# Design review: a minibinder for Rhizopus acireductone dioxygenase

The binder covers a helical stretch of the Fe(2+)-requiring acireductone dioxygenase from Rhizopus, along with the loops and strands beside it. This surface mixes nonpolar side chains with charged ones, many of them acidic.

Target sequence: MRAYVYDTETKEDQRAPHDTGLEKSEADLAEFGVLYWKVKGDGLDRTEEIARKRGYNHRQTIELSPDAFGSVYEHKLQEFFTEQDMEGEEARYILDGSGYFDVRDHDDTWIRIALSQGDLLILPSGIHYRSTTDEKDFVKAMRLNTI

Starting binder, 88 residues: QDFFIIKDIVDLSAENIREEILRIFDRDPDLVPFDPELQQILQQVLSAPLNREQYIDLYFRARIVIQRVRVERRRRRRRRRRRRRRQQ

Here is the predicted structure of the unmutated complex.
Amino acid sequence: MRAYVYDTETKEDQRAPHDTGLEKSEADLAEFGVLYWKVKGDGLDRTEEIARKRGYNHRQTIELSPDAFGSVYEHKLQEFFTEQDMEGEEARYILDGSGYFDVRDHDDTWIRIALSQGDLLILPSGIHYRSTTDEKDFVKAMRLNTI
Amino acid sequence: QDFFIIKDIVDLSAENIREEILRIFDRDPDLVPFDPELQQILQQVLSAPLNREQYIDLYFRARIVIQRVRVERRRRRRRRRRRRRRQQ
């Protein structure tokens, strides 16, 4: 996992890196409530343990790709990349592929988190975020939350 | 909002997509008078018949613009509340 300040000056596609080189550590992410784990081996066991401790009772598998969305894939990319706020605490586990998850820090700066298979994020309630595939146009993730 | 579990708009007729767009505006009528892009989208939908691809584009544009307006209003309200608390 890499996290860095998002480059707002480039005019490139949302799926480009937008990499300023201004790195953010796991400790930096935790300062505004974003927690991270690299899950090795059977990632479902670790994910189950975290879900149990945090009271998550809902799971949804999500794929963002041309195969999943066909002719509206580009529309869905734009829709996922539209800023939202998190209603309740939520975990995202990357099952396959790769993508970007952008979050605003306490100063409303966009921080880009580059994720791939085995990465687990926990996002706090109320955080502002947006998401996208990278230039490989494929990510599969599990959402875990409480409903 | 859970954008991953939505009705598959590509399986609808042009007429049904048009109706879905109008339902978007009916759900958030208080935003339209204050946003020129929402007004433009609504005008396009009401003015003349469009093809399916045009309605699909307007559908997603409407959803995106409404979400941007909502989120920006919430951000502005929080910034104003922080400034008022610091002044007190």

At the outset, the binder's fourth helix runs from target V72 and H75, past E79 and D85, to D108 and H128. The binder's N-terminal loop adds contacts through F3, I6 and V10. All structures and effects on binding here are computed predictions, not measurements. Each candidate is made from the best design so far, the incumbent, and compared with it.

## I6F+I9F

The I6F+I9F candidate's predicted affinity stays level with the incumbent's. Binder residue 6 trades target K76 for F69, while residue 9 has no lasting contact in either form. Binder F3 and V10 lose their packing, and Q67 gains a hydrogen bond to the backbone of target T82. The rings seem to rearrange the interface without strengthening it, and neither is kept.

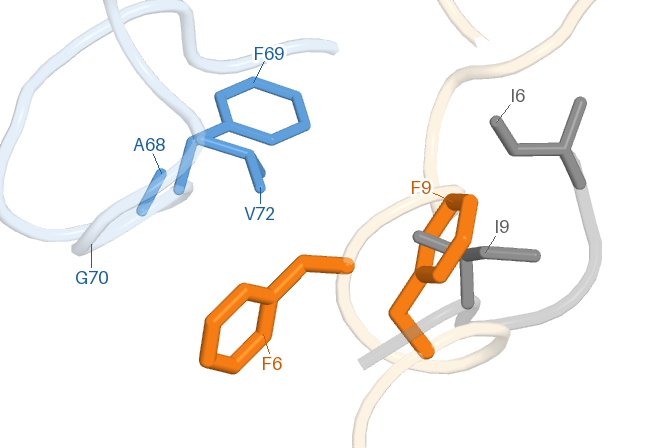
I6F+I9F near target A68, F69, G70 and V72, with the old binder overlaid on the new pose, old side chains gray, new ones orange and target residues blue. The close-ups each come from a single predicted structure, whose polar contacts are dashed; the text goes by what most predictions agree on, which may be fewer bonds.

## I64T+R78L

What I64T+R78L produces is far weaker predicted binding, and the pair is dropped. On the fourth helix, I64 lies against target Q78, E79 and T82, whereas the smaller, more polar threonine reaches only T82. Leucine at 78 gives up the arginine's hydrogen bond and packing with target H128. This candidate cannot separate the two losses.

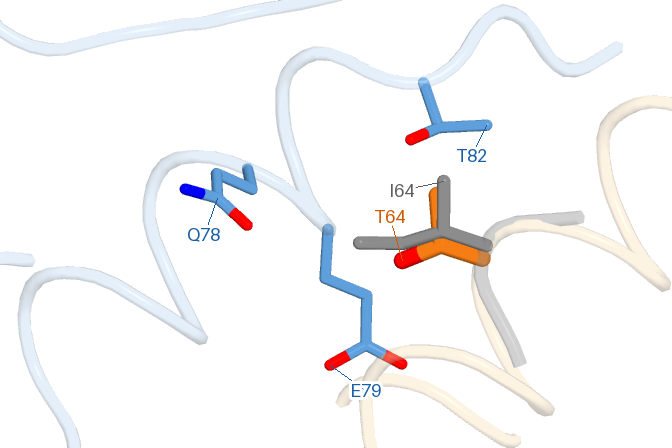
I64T beside target Q78, E79 and T82.

## F4I+I5L+R78T

Modelled binding after F4I+I5L+R78T is on par with that of the incumbent, which stays. Binder residue 4 loses a glancing contact with target Q60, and residue 5 remains unengaged. Residue 78 again lets go of target H128, while binder Q67 gains hydrogen bonds to the target backbone. R78 therefore looks dispensable, which points to I64T as the likelier cause of the previous loss, although the replacements at 78 differ.

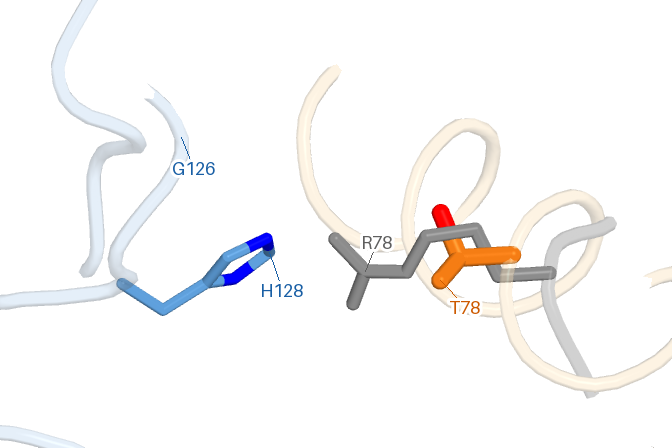
R78T near target G126 and H128.

## V10Q

In terms of predicted binding, V10Q leaves the binder level with the incumbent and is not adopted. The loop glutamine keeps valine's contact with target V72 and adds hydrogen bonds to S71 and the V72 backbone, but binder I6 leaves target K76. Such bonds may gain little because they replace bonds to water.

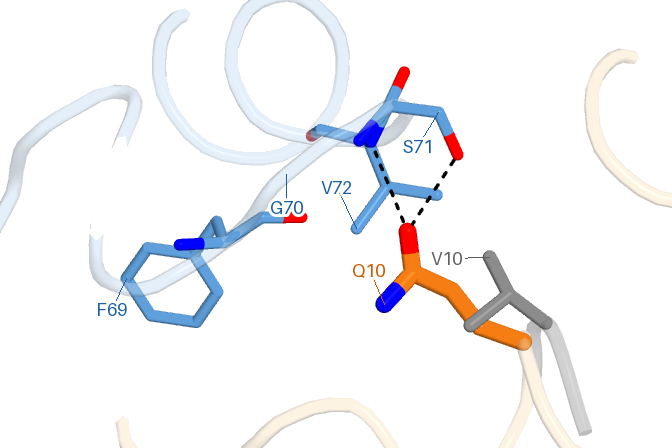
V10Q alongside target F69, G70, S71 and V72.

## F60M

The F60M candidate is predicted to bind the target far worse, so F60 stays. From the fourth helix, its ring spans target V72, H75 and E79, and methionine holds only the last two. A flexible chain probably cannot cover this patch as a broad, rigid ring does.

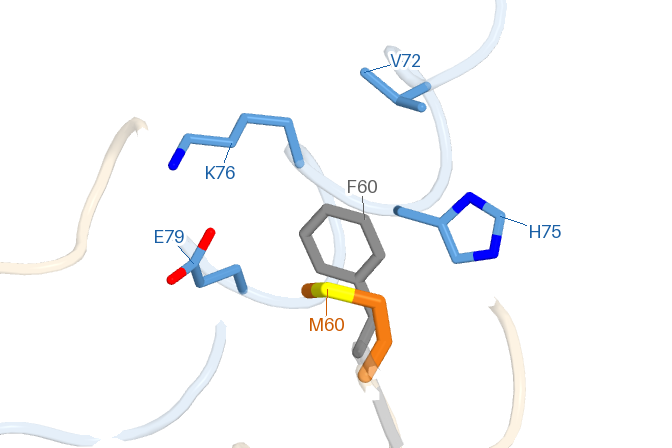
F60M facing target V72, H75, K76 and E79.

## D2S+I6Y

Applied to the incumbent, D2S+I6Y is computed to be neutral for binding and is set aside. Binder residue 2 has no stable partner before or after. Tyrosine at 6 shifts from target K76 to F69, and binder F3 comes off target F80. Both aromatics tried at 6 thus accompany the same exchange of contacts.

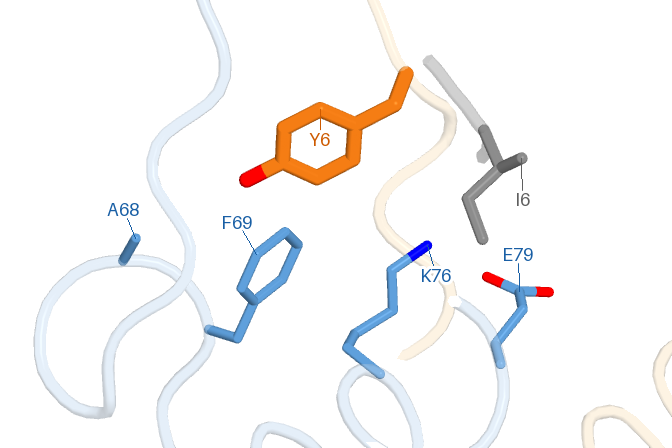
I6Y with target A68, F69, K76 and E79.

## F4Y+F60Y

The F4Y+F60Y candidate's affinity is expected to match the incumbent's, and neither change is retained. Binder residue 4 goes from brushing target Q60 to resting against R143. Y60 preserves the phenylalanine's contacts and adds target K76, which binder I6 releases. Set beside F60M, this suggests that the aromatic ring is what matters at 60.

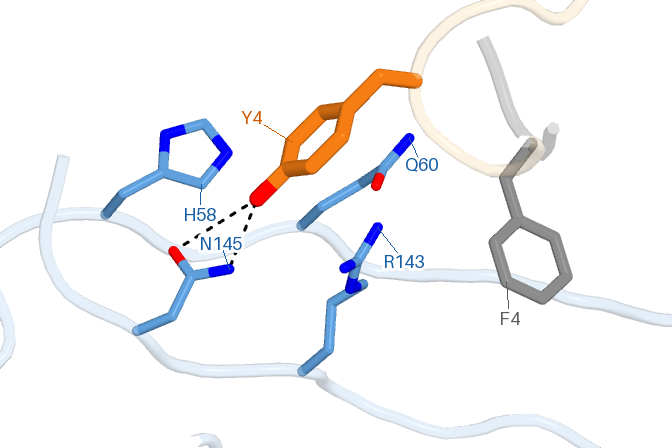
F4Y near target H58, Q60, R143 and N145, with the old binder overlaid on the new pose.

## I6L

I6L produces essentially unaltered binding in the prediction, so isoleucine remains. Leucine loses the contact with target K76 and finds no substitute, implying that this loop contact contributes little.

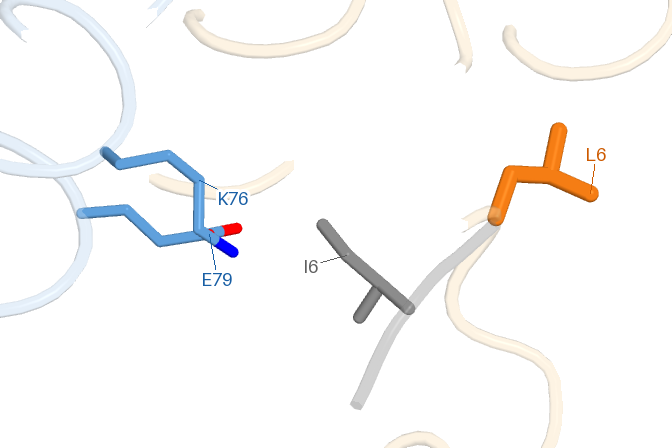
I6L near target K76 and E79.

## F4L+D57L+R68N

Predicted binding after F4L+D57L+R68N is worse than the incumbent's, and the set is discarded. All three binder positions only graze the target before and after: 4 at Q60, 57 at H75, and 68 at T82, with N68 also skimming E83. Binder Q67 and R78 even gain polar interactions. The contacts do not explain the decline.

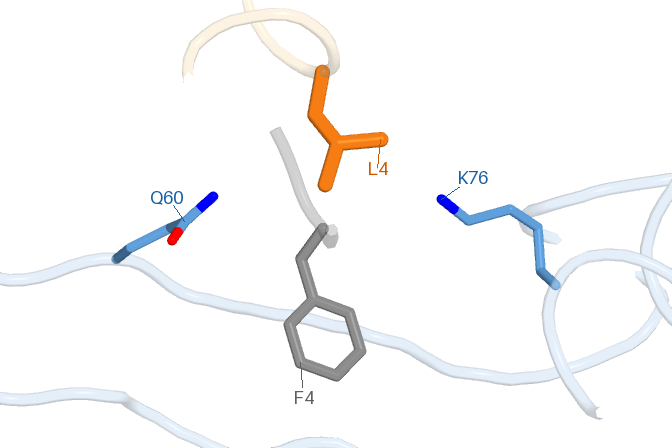
F4L beside target Q60 and K76, with the old binder overlaid on the new pose.

## I56M

I56M presumably leaves the binder on par with the incumbent in modelled binding, and is not carried forward. On the fourth helix, isoleucine just reaches target V72 and H75, while methionine settles against V72. Binder Q67 gains hydrogen bonds to the target backbone, but R63 comes near the similarly charged target K76, so small effects may cancel.

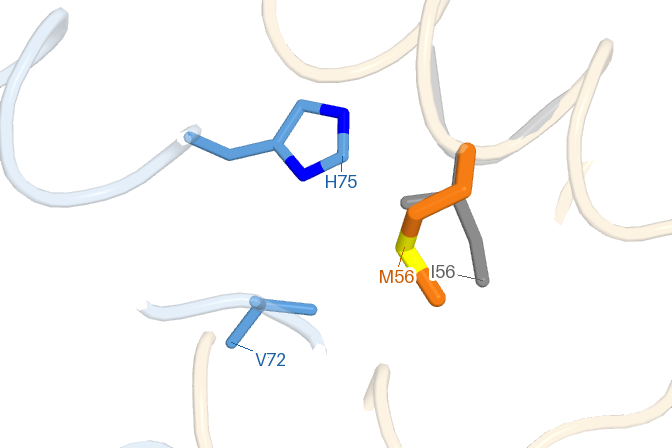
I56M next to target V72 and H75.

## R63F

The R63F candidate binds far worse in the prediction, and arginine stays. Phenylalanine still touches target E79 but cannot form the arginine's salt bridge. Placing a nonpolar ring against a carboxylate while removing its counter-charge is the likely cost.

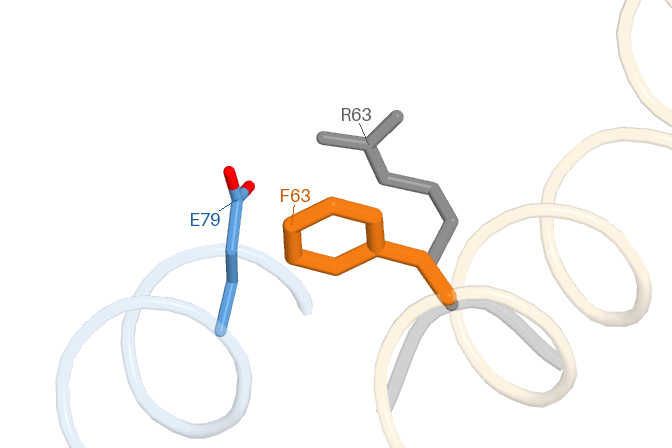
R63F opposite target E79.

## V71I

Applied to the incumbent, V71I is predicted to favor binding, and this candidate takes its place. Valine on the fourth helix contacts only target E83, whereas isoleucine also reaches Q84, D85 and H128. Binder Q67 gains a hydrogen bond to the E83 backbone as well, but that bond also appears in candidates that do not improve. Space filled by the extra carbon is the more plausible explanation.

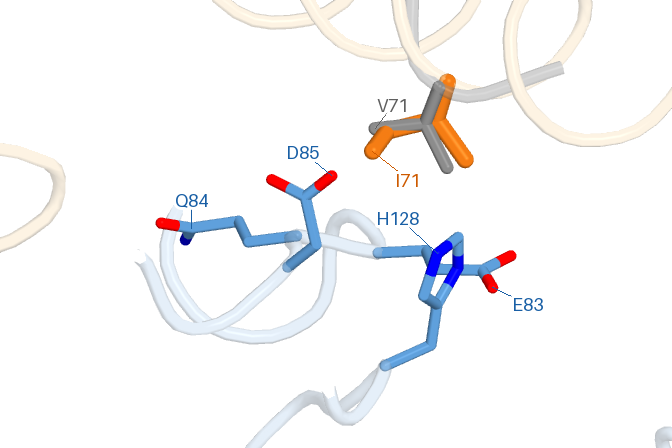
V71I among target E83, Q84, D85 and H128.

## D2N+F4E

The D2N+F4E candidate's computed affinity stays level with that of the incumbent, which now carries I71. Binder residue 2 swaps a faint contact with target R143 for one with Q84. E4 skims target Q60, as phenylalanine does, and also K76 and R143. Both positions seem too loosely engaged here to matter much, and neither change is kept.

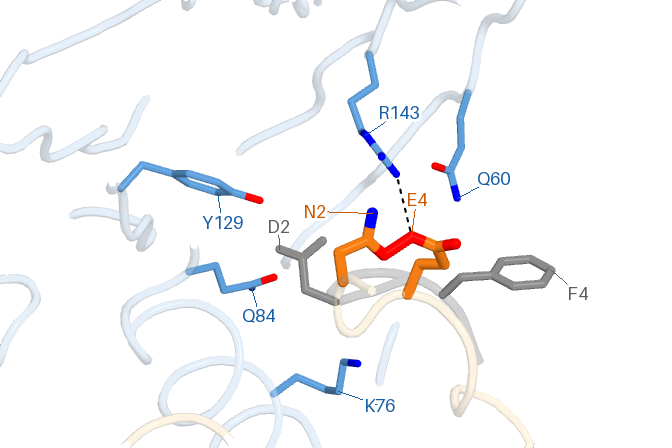
D2N+F4E near target Q60, K76, Q84, Y129 and R143.

## Q1L+F3P+R74K

What Q1L+F3P+R74K produces is tighter predicted binding, and all three changes enter the incumbent. Where binder Q1 only grazes target E87, leucine lies against E79 and T82. P3 keeps the contact with target F80, adds E79 and hydrogen-bonds through its backbone to K76. On the helix, K74 preserves the arginine's packing and salt bridge with target D85.

Neighboring binder residues engage too: D2 pairs with target R143, F4 rests on Q60, and I6 meets I62. Proline may restrain the loop while leucine anchors its tip. The contacts point to the loop as the source of the gain, but no change is tested alone.

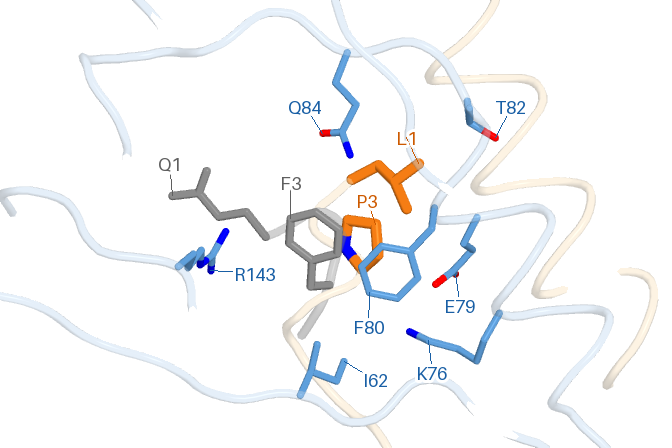
Q1L+F3P with target I62, K76, E79, F80, T82, Q84 and R143.

## F4W+R61A

Modelled binding after F4W+R61A is better than the incumbent's, and both changes are carried forward. Binder F4 by now sits among target Q60, I62, F80, R92 and R143, with a backbone hydrogen bond to Q60. Tryptophan retains all this and extends to T61, A141 and M142. Binder residue 61, on the fourth helix, makes no lasting contact in either form. The larger ring probably fills the site more fully, although an indirect contribution from R61A cannot be excluded.

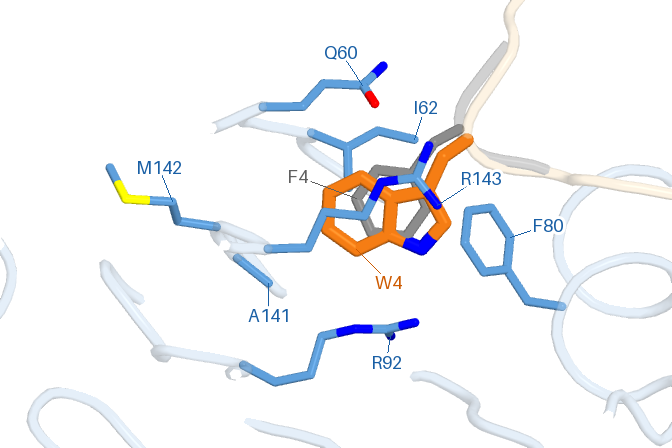
F4W among target Q60, I62, F80, R92, A141, M142 and R143.

## W4D

In terms of expected binding, W4D makes the binder inferior to the incumbent, so tryptophan stays. Aspartate keeps only a trace of contact with target Q60, and binder P3 loses its hold on target K76 and E79. A small, charged side chain apparently cannot anchor the loop here. The acidic E4 was probably tolerated earlier because position 4 then had little packing to lose.

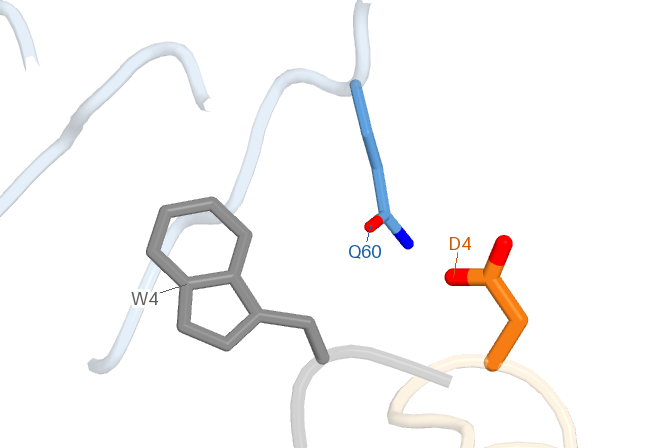
W4D near target Q60, with the old binder overlaid on the new pose.

## What this target wants from a binder

The best design overall carries Q1L+F3P+F4W+R61A+V71I+R74K. It is predicted to bind far better than the start, and its interface is modelled with confidence.

Final sequence: LDPWIIKDIVDLSAENIREEILRIFDRDPDLVPFDPELQQILQQVLSAPLNREQYIDLYFAARIVIQRVRIERKRRRRRRRRRRRRQQ

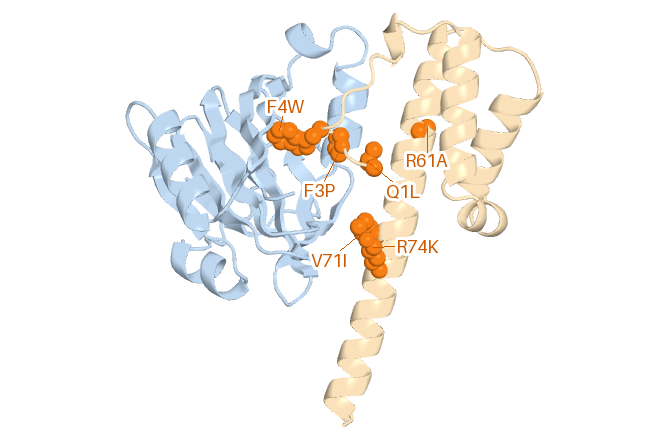
The whole final complex, with the target pale blue, the binder pale orange and side chains that differ from the start as orange spheres.

Along the binder's fourth helix, the predictions favor an aromatic ring at 60 over target V72 and H75, arginine at 63 against target E79, and isoleucine at 71 between target E83 and H128. Isoleucine at 64 probably matters too. Either lysine or arginine at 74 pairs with target D85.

In the binder's N-terminal loop, they favor leucine at 1 together with proline at 3, and a large aromatic at 4, where tryptophan reaches target I62, F80 and M142.

They argue against methionine at 60, a nonpolar ring at 63, aspartate at 4 once the loop is seated, and probably a small polar residue at 64. The changes tried at binder positions 5, 6, 9, 10 and 56 bring no predicted gain, even where they add contacts.